A phenylalanine on a surface loop of PBS lyase is the landmark of this site, with helices and a long terminal loop nearby. The binder is a nanobody, numbered sequentially along its chain, as is the target. All structures and binding effects here are computed estimates that only experiments could confirm.

Target sequence: MNHSSSKAGAPREPDLPPYRVVLAETDWGSLQTAFGNGECLPKVLARLLEPDPKVQVTALSELSELVGHQNSIYEATAPVAMYVAGILTHPAAMTLRPYHNVPIRATLLNWLGSTAYDASDEIVGRTERYFPGFLAPGTIVASFRDLRPMLFPAVAPFLQDSHEDVREAAGLAALILAEHPALAQHRDHLAVHARRILDTSSDALNRRVAWKALKAWGHDVTDIEPFQEEPWDCGPHSDGRRGDLEPPF

Starting nanobody: EVQLVESGGGLVEAGGSLRLSCVASGLTSSIILLAWFRQVPGQEREFVSHILVSDDSTYYADSVKGRFTISRDNAKNAMYLQMNELKPDDTAVYYCAAFEISSDPSGERKMKIFWGQGTQVTVSS

Folding the sequences together gives this model.
Amino acid sequence: MNHSSSKAGAPREPDLPPYRVVLAETDWGSLQTAFGNGECLPKVLARLLEPDPKVQVTALSELSELVGHQNSIYEATAPVAMYVAGILTHPAAMTLRPYHNVPIRATLLNWLGSTAYDASDEIVGRTERYFPGFLAPGTIVASFRDLRPMLFPAVAPFLQDSHEDVREAAGLAALILAEHPALAQHRDHLAVHARRILDTSSDALNRRVAWKALKAWGHDVTDIEPFQEEPWDCGPHSDGRRGDLEPPF
Amino acid sequence: EVQLVESGGGLVEAGGSLRLSCVASGLTSSIILLAWFRQVPGQEREFVSHILVSDDSTYYADSVKGRFTISRDNAKNAMYLQMNELKPDDTAVYYCAAFEISSDPSGERKMKIFWGQGTQVTVSS
């Protein structure tokens, strides 16, 4: 299905501002990160544009700590994600990482996918099973999820990238972003990419996301072994009395 | 290992107030929220309130909204539940909980809830 009638008479997806506008117009000092306000973020973000993969990877690791710490969404996460999406076409994203010749673009796409996954239907739904209101209107998580239609057009072109790592990273991100109802028109096309991931990927998270997307969107997955929901676990010190088990009474 | 110890429970008359404390030890960087639950024997555990570690935003069950206030003191590794305008229906064992989401090396998320042993609150009419 194309966009013709939607563009003519229905709301369209909001445009992602250019990355330079995001950088210049965001009041970083007013936004929270895991370790204080975001006044340091402009300097970290600028390093993503240096065409040196060690600098770029270090900067992205710093961003993950500041705005993805503890698998959580912070006030500053949204504009950081907008900036990262906005530089996917920048020449610096073509820089190759050592040892694997993977373009930084793939690393940026994986960051977007992993970040979006922490606000995904699976994570939020599992959390709300026990903690109602996690997605209540006005929460930081709900506000971040509203950005998914804006972020999707920046990711989608890379579904056809010549590099397989870029294609798979774009697939992960696009599948998670397309959980948003405003992107439902893209889901049949994305099913092709989800099947490719299931056919070719050894990455457990990517395969899980692809399988769940196909199932949720009404595609036949009966020929593929279902992924088991991860049991709640206390980790290496668990004896069945702590962690995700019922209270000891 | 995460351990949670509640205190501050007791007997109080209807309309009174209590402040519960939950002191945590062994919290990991993967704890994303802290919460209070309560349980009357023979009934299912009831959600009371939670507070997110990332921004201190709070949420309350309808039955306690406006009367109870959750807060935390990061320096003391403590969470509190201020309970005002107590009613006999608030009588229960109150549990603090910590919710962890961690990632394994493949990027899959692991979810756990850690529970305290509970503290009794009894509201007399």

That phenylalanine is target F131, which the starting binder surrounds with L33, A35, F37, H50, F99 and I113. Each round is compared with the working design, the best so far.

Round 1: what follows from L to I at position 33 in CDR1 and R to Y at position 109 in CDR3?

Result: The variant ranks far lower, with no reliable pose. Binder L33 rests on target F131 and F134, while binder R109 forms a salt bridge with target D118 and hydrogen bonds to target S114. Tyrosine cannot supply that charge, a plausible cause, though neither substitution is tested alone.

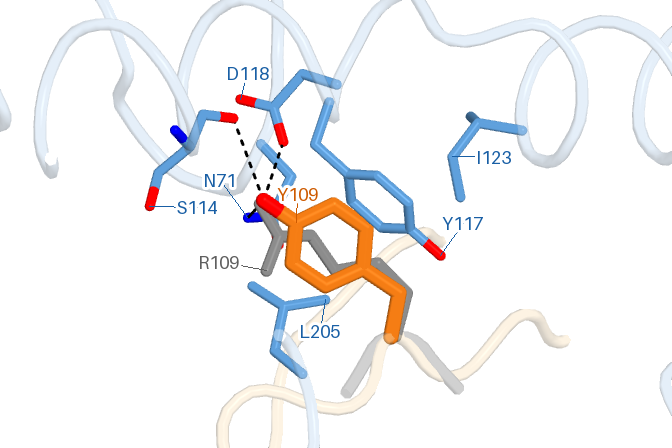
R to Y at position 109 near target S114 and D118, with the old side chain gray, the new one orange and target residues blue. Dashes in these pictures mark polar contacts in a single prediction; the description keeps to bonds found in a majority of the models.

Round 2: how about L to W at position 52 in CDR2 and R to K at position 109?

Result: The pair is far inferior by the score and yields no trustworthy pose. Lysine keeps the charge but lacks arginine's broad hydrogen-bonding head. Tryptophan could also crowd the spot where binder L52 meets target F134.

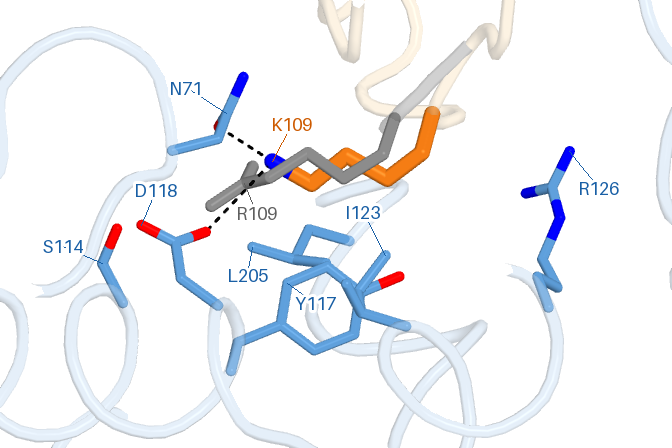
R to K at position 109 beside target S114, Y117 and D118.

Round 3: what happens with S to P at position 54 and D to N at position 55 in CDR2, plus F to N at position 99 in CDR3?

Result: The design underperforms badly in silico. The CDR2 residues still touch target Y74 and I140, and binder P54 adds a backbone hydrogen bond to target Q32. Binder F99 lies against target T127, F131 and W232, but asparagine reaches only F131, suggesting a poor polar fit between the rings.

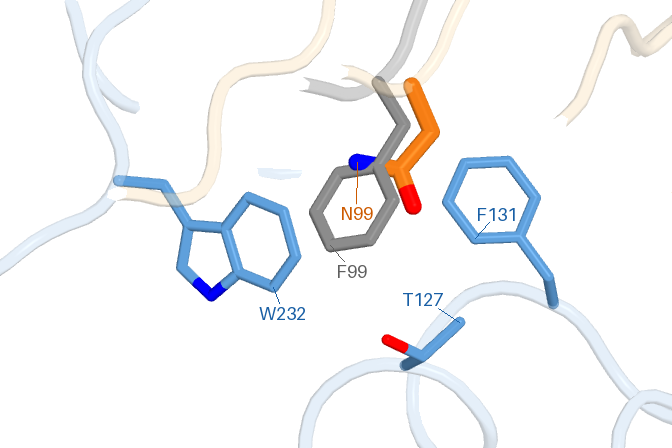
F to N at position 99 with target T127, F131 and W232.

Round 4: what of S to G at position 30 in CDR1, F to M at position 99 and S to D at position 102 in CDR3?

Result: The ranking is essentially unchanged, and the working design stays. Binder positions 30 and 102 only graze the target. Methionine, like asparagine, contacts just target F131, so its greater hydrophobicity may be why it is tolerated.

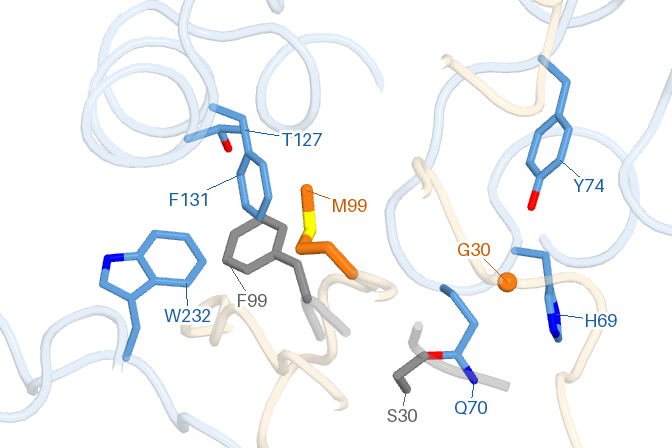
F to M at position 99 and S to G at position 30, with target Q70, F131 and W232.

Round 5: how do three CDR3 substitutions fare, F to K at position 99, S to V at position 102 and K to H at position 112?

Result: They are expected to reduce affinity sharply. Binder K99 keeps phenylalanine's neighbors and adds a hydrogen bond to target T127, but burying a charge among aromatic rings is probably costly. Binder H112 still meets target D233, though with less positive character, and binder I32 loses target F134.

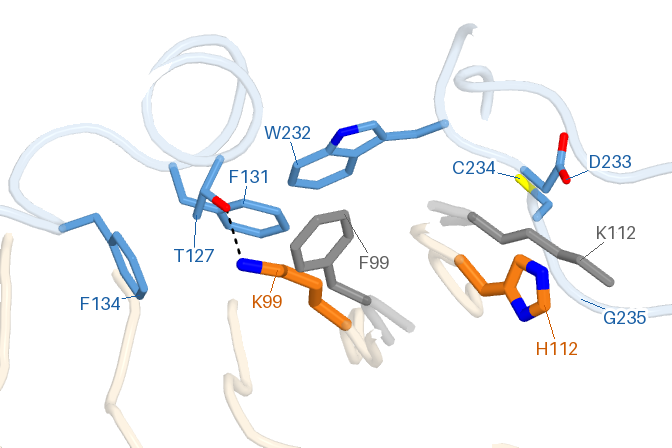
F to K at position 99 and K to H at position 112, with target T127, F131, W232 and D233.

Round 6: what comes of S to A at position 54, F to L at position 99 and M to F at position 111 in CDR3?

Result: This variant outperforms the working design in silico, and all three substitutions carry forward. Binder A54 stays on target Y74, and binder L99 on target F131 and W232. Binder F111 keeps methionine's contacts with target I123, R126 and W232, adding T127 and a backbone hydrogen bond with D233. Binder E108 also gains a salt bridge to target R208. The ring may fill space the smaller leucine frees, but the credit cannot be divided.

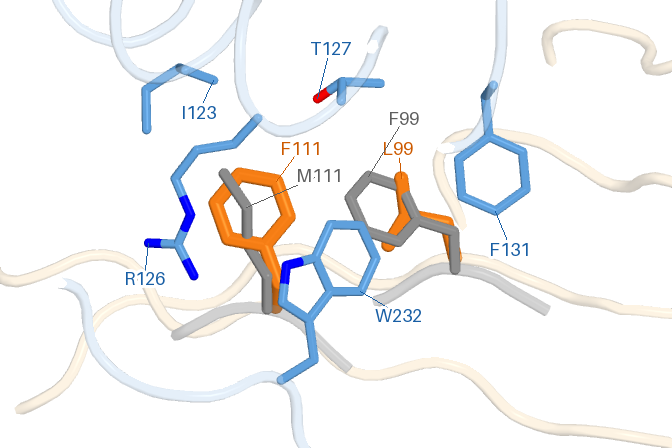
M to F at position 111 and F to L at position 99, among target I123, R126, T127, F131 and W232.

Round 7: and L to I at position 99, K to N at position 110 and F to Q at position 111, all in CDR3?

Result: The trio ranks much lower, and its placement is uncertain. Binder K110 only brushes target E230, whereas binder F111 fits between a target helix and W232. Making that side chain polar is one likely cost.

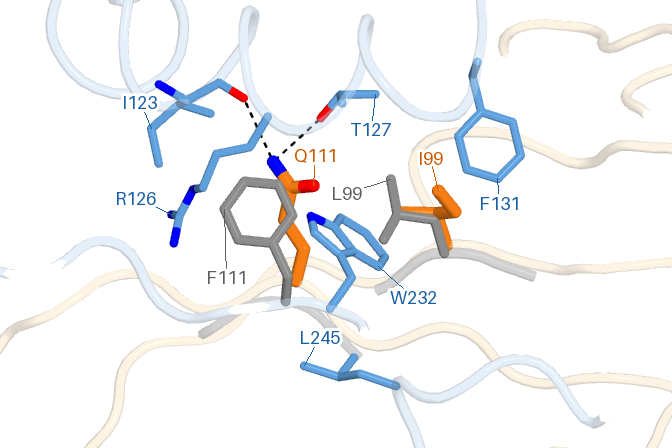
F to Q at position 111 and L to I at position 99, near target I123, F131 and W232.

Round 8: what about S to R at position 30, with S to E at position 103 and I to E at position 113 in CDR3?

Result: Predicted affinity falls steeply, and no dependable pose emerges. In the working design, binder S30 and S103 hydrogen bond to target Q70 and N71, respectively. Binder I113 lies on target F131 and W232, where a carboxylate would probably be unwelcome.

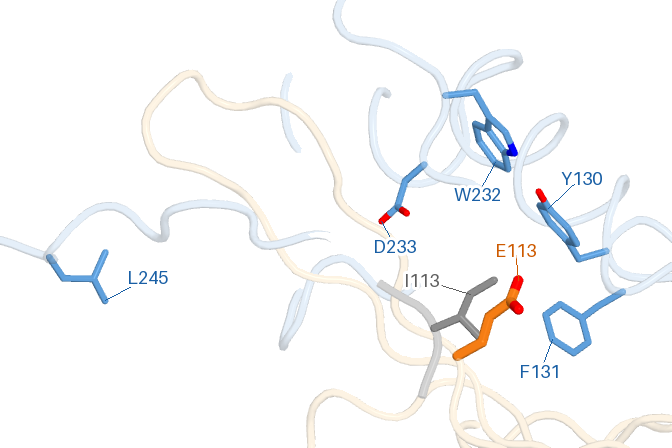
I to E at position 113 beside target F131, W232 and D233.

Round 9: where do S to Y at position 103, S to N at position 106 and I to F at position 113 take CDR3?

Result: The design is markedly inferior by the score, without a settled pose. Binder S106 hardly reaches target A204 and L205. The new rings may be too bulky where binder S103 meets target N71, or where binder I113 pairs its backbone with target D233.

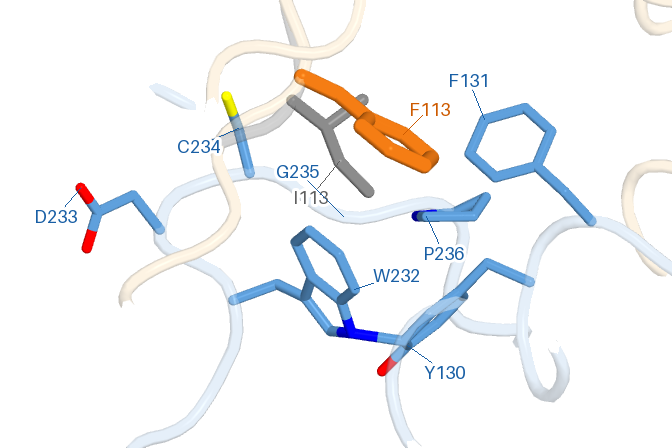
I to F at position 113 with target F131, W232 and D233.

Round 10: what is the effect of A to R at position 35 in CDR1 and Y to R at position 59 in CDR2?

Result: The pair underperforms heavily in silico, leaving the pose unresolved. Binder A35 sits against target F131, and binder Y59 covers target P132 and G133. Arginine likely finds no room at 35, and this loop offers no acidic partner.

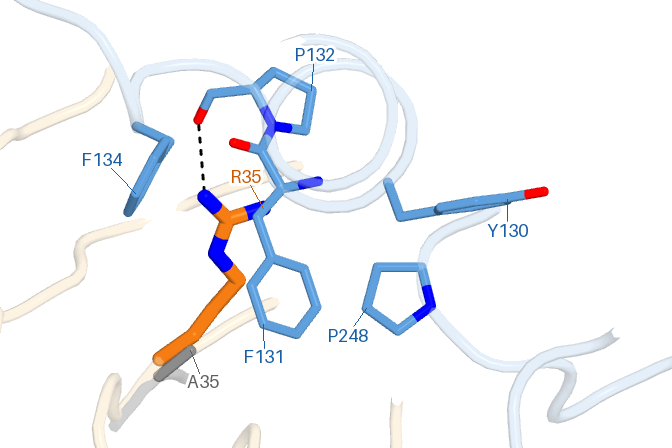
A to R at position 35 near target F131, P132 and F134.

Round 11: how about H to N at position 50 and S to L at position 57 in CDR2, with S to D at position 102?

Result: The variant ranks lower. Binder N50 preserves histidine's hydrogen bond to the backbone of target P132 but no longer touches F131, and binder L33 loses target F134. Binder L57 gains contact with target T139, while binder D102 stays peripheral. Thinner cover over the two rings may explain the decline.

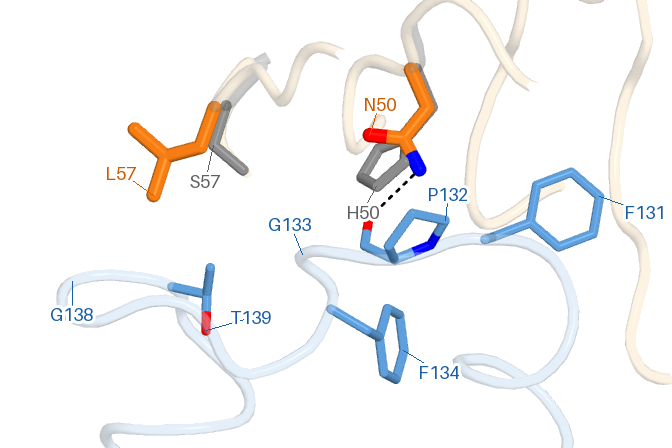
H to N at position 50 and S to L at position 57, with target F131, P132 and T139.

Round 12: what follows from A to M at position 54, plus G to F at position 107 and E to W at position 108 in CDR3?

Result: A large reduction in affinity is expected, and no pose is convincing. Tryptophan cannot keep binder E108's salt bridge to target R208. Replacing binder G107, near target L205, could strain the loop, and methionine adds bulk by target Y74.

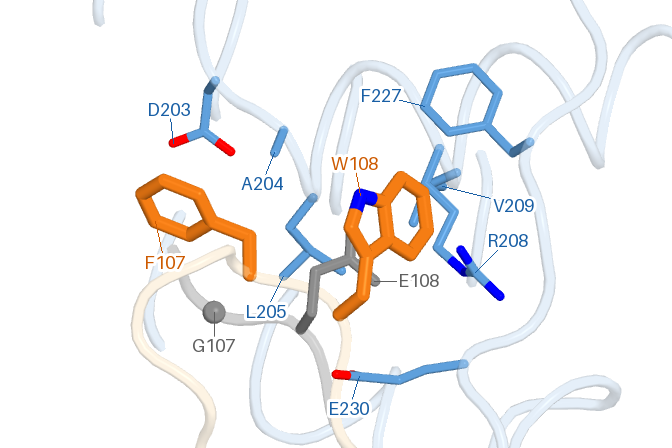
E to W at position 108 and G to F at position 107, laid onto the earlier design's pose near target L205 and R208.

Round 13: what happens with S to R at position 29 in CDR1 and L to I at position 99?

Result: The design ranks far lower. Binder R29 engages target H69 and Q70, which serine scarcely reaches, and binder I99 keeps target F131 and W232. Binder F111 loses target T127, and binder I113 trades target F131 for C234. These small shifts do not readily explain such a drop.

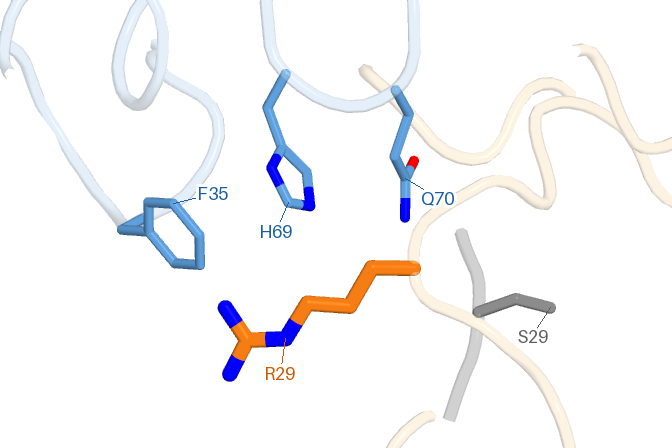
S to R at position 29 beside target H69 and Q70.

Round 14: what of L to I at position 33, Y to A at position 59 and L to V at position 99?

Result: The variant is about level by the score and is not adopted. Binder I33 and V99 keep their aromatic partners, while binder A59 holds target G133 but loses P132. Tolerance of I33 here points toward position 109 as the trouble in round 1. Binder F111 and I113 lose the same contacts as in round 13, so those losses alone seem insufficient to explain that result.

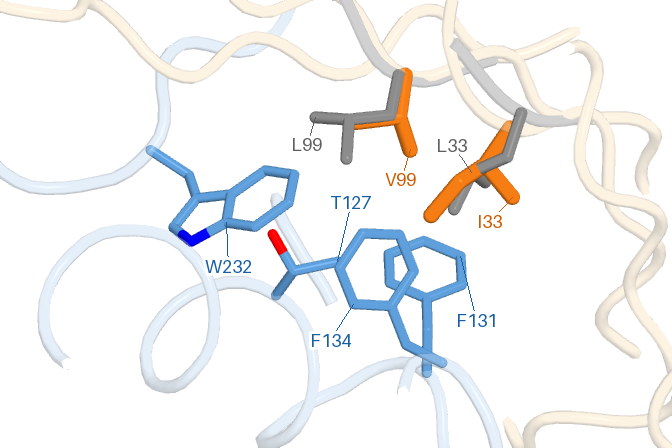
L to I at position 33 and L to V at position 99, with target F131, F134 and W232.

Round 15: what comes of L to N at position 52 and D to L at position 104 in CDR3?

Result: The pair is expected to enhance affinity, and both substitutions are kept. Binder N52 largely withdraws from target F134. Binder L104 touches target E230, whereas aspartate has no stable contact, so removing a negative charge near that glutamate may help. Binder D55 gains a hydrogen bond to the backbone of target I140, while binder R109 loses its bonds to target S114. Neither substitution is isolated.

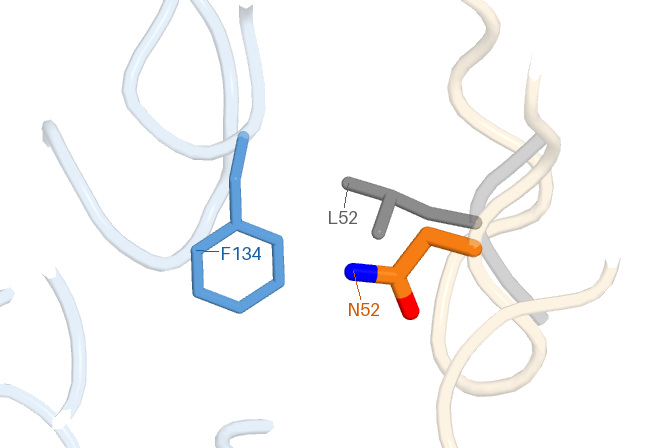
L to N at position 52 next to target F134.

The best design combines the substitutions of rounds 6 and 15 and ranks far above the start, with a confidently modelled interface.

Final nanobody: EVQLVESGGGLVEAGGSLRLSCVASGLTSSIILLAWFRQVPGQEREFVSHINVADDSTYYADSVKGRFTISRDNAKNAMYLQMNELKPDDTAVYYCAALEISSLPSGERKFKIFWGQGTQVTVSS

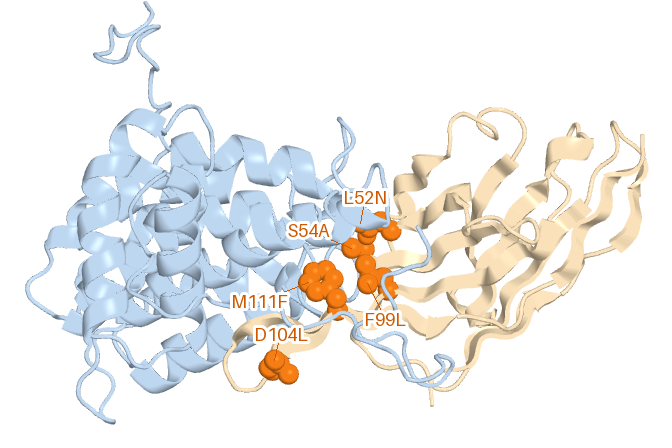
The final complex, target pale blue and binder pale orange, with side chains that differ from the start as orange spheres.

What does this target want from a binder? The predictions favor a close, mostly hydrophobic cover for target F131, F134 and W232. On the binder, that means leucine or isoleucine at 33, a small residue at 35, histidine at 50, phenylalanine at 111 and isoleucine at 113. Position 99 suits a nonpolar side chain: leucine is in the best design, and methionine and valine are tolerated, although both isoleucine variants fare poorly.

Around this core, the predictions favor binder R109 paired with target D118, binder E108 with target R208, binder S103 with target N71, and backbone bonds from binder 111 and 113 to target D233. They disfavor polar or charged side chains at 99, 111 and 113, added bulk at 35 or 113, and replacing arginine at 109. Because every round combines substitutions, these preferences remain inferences.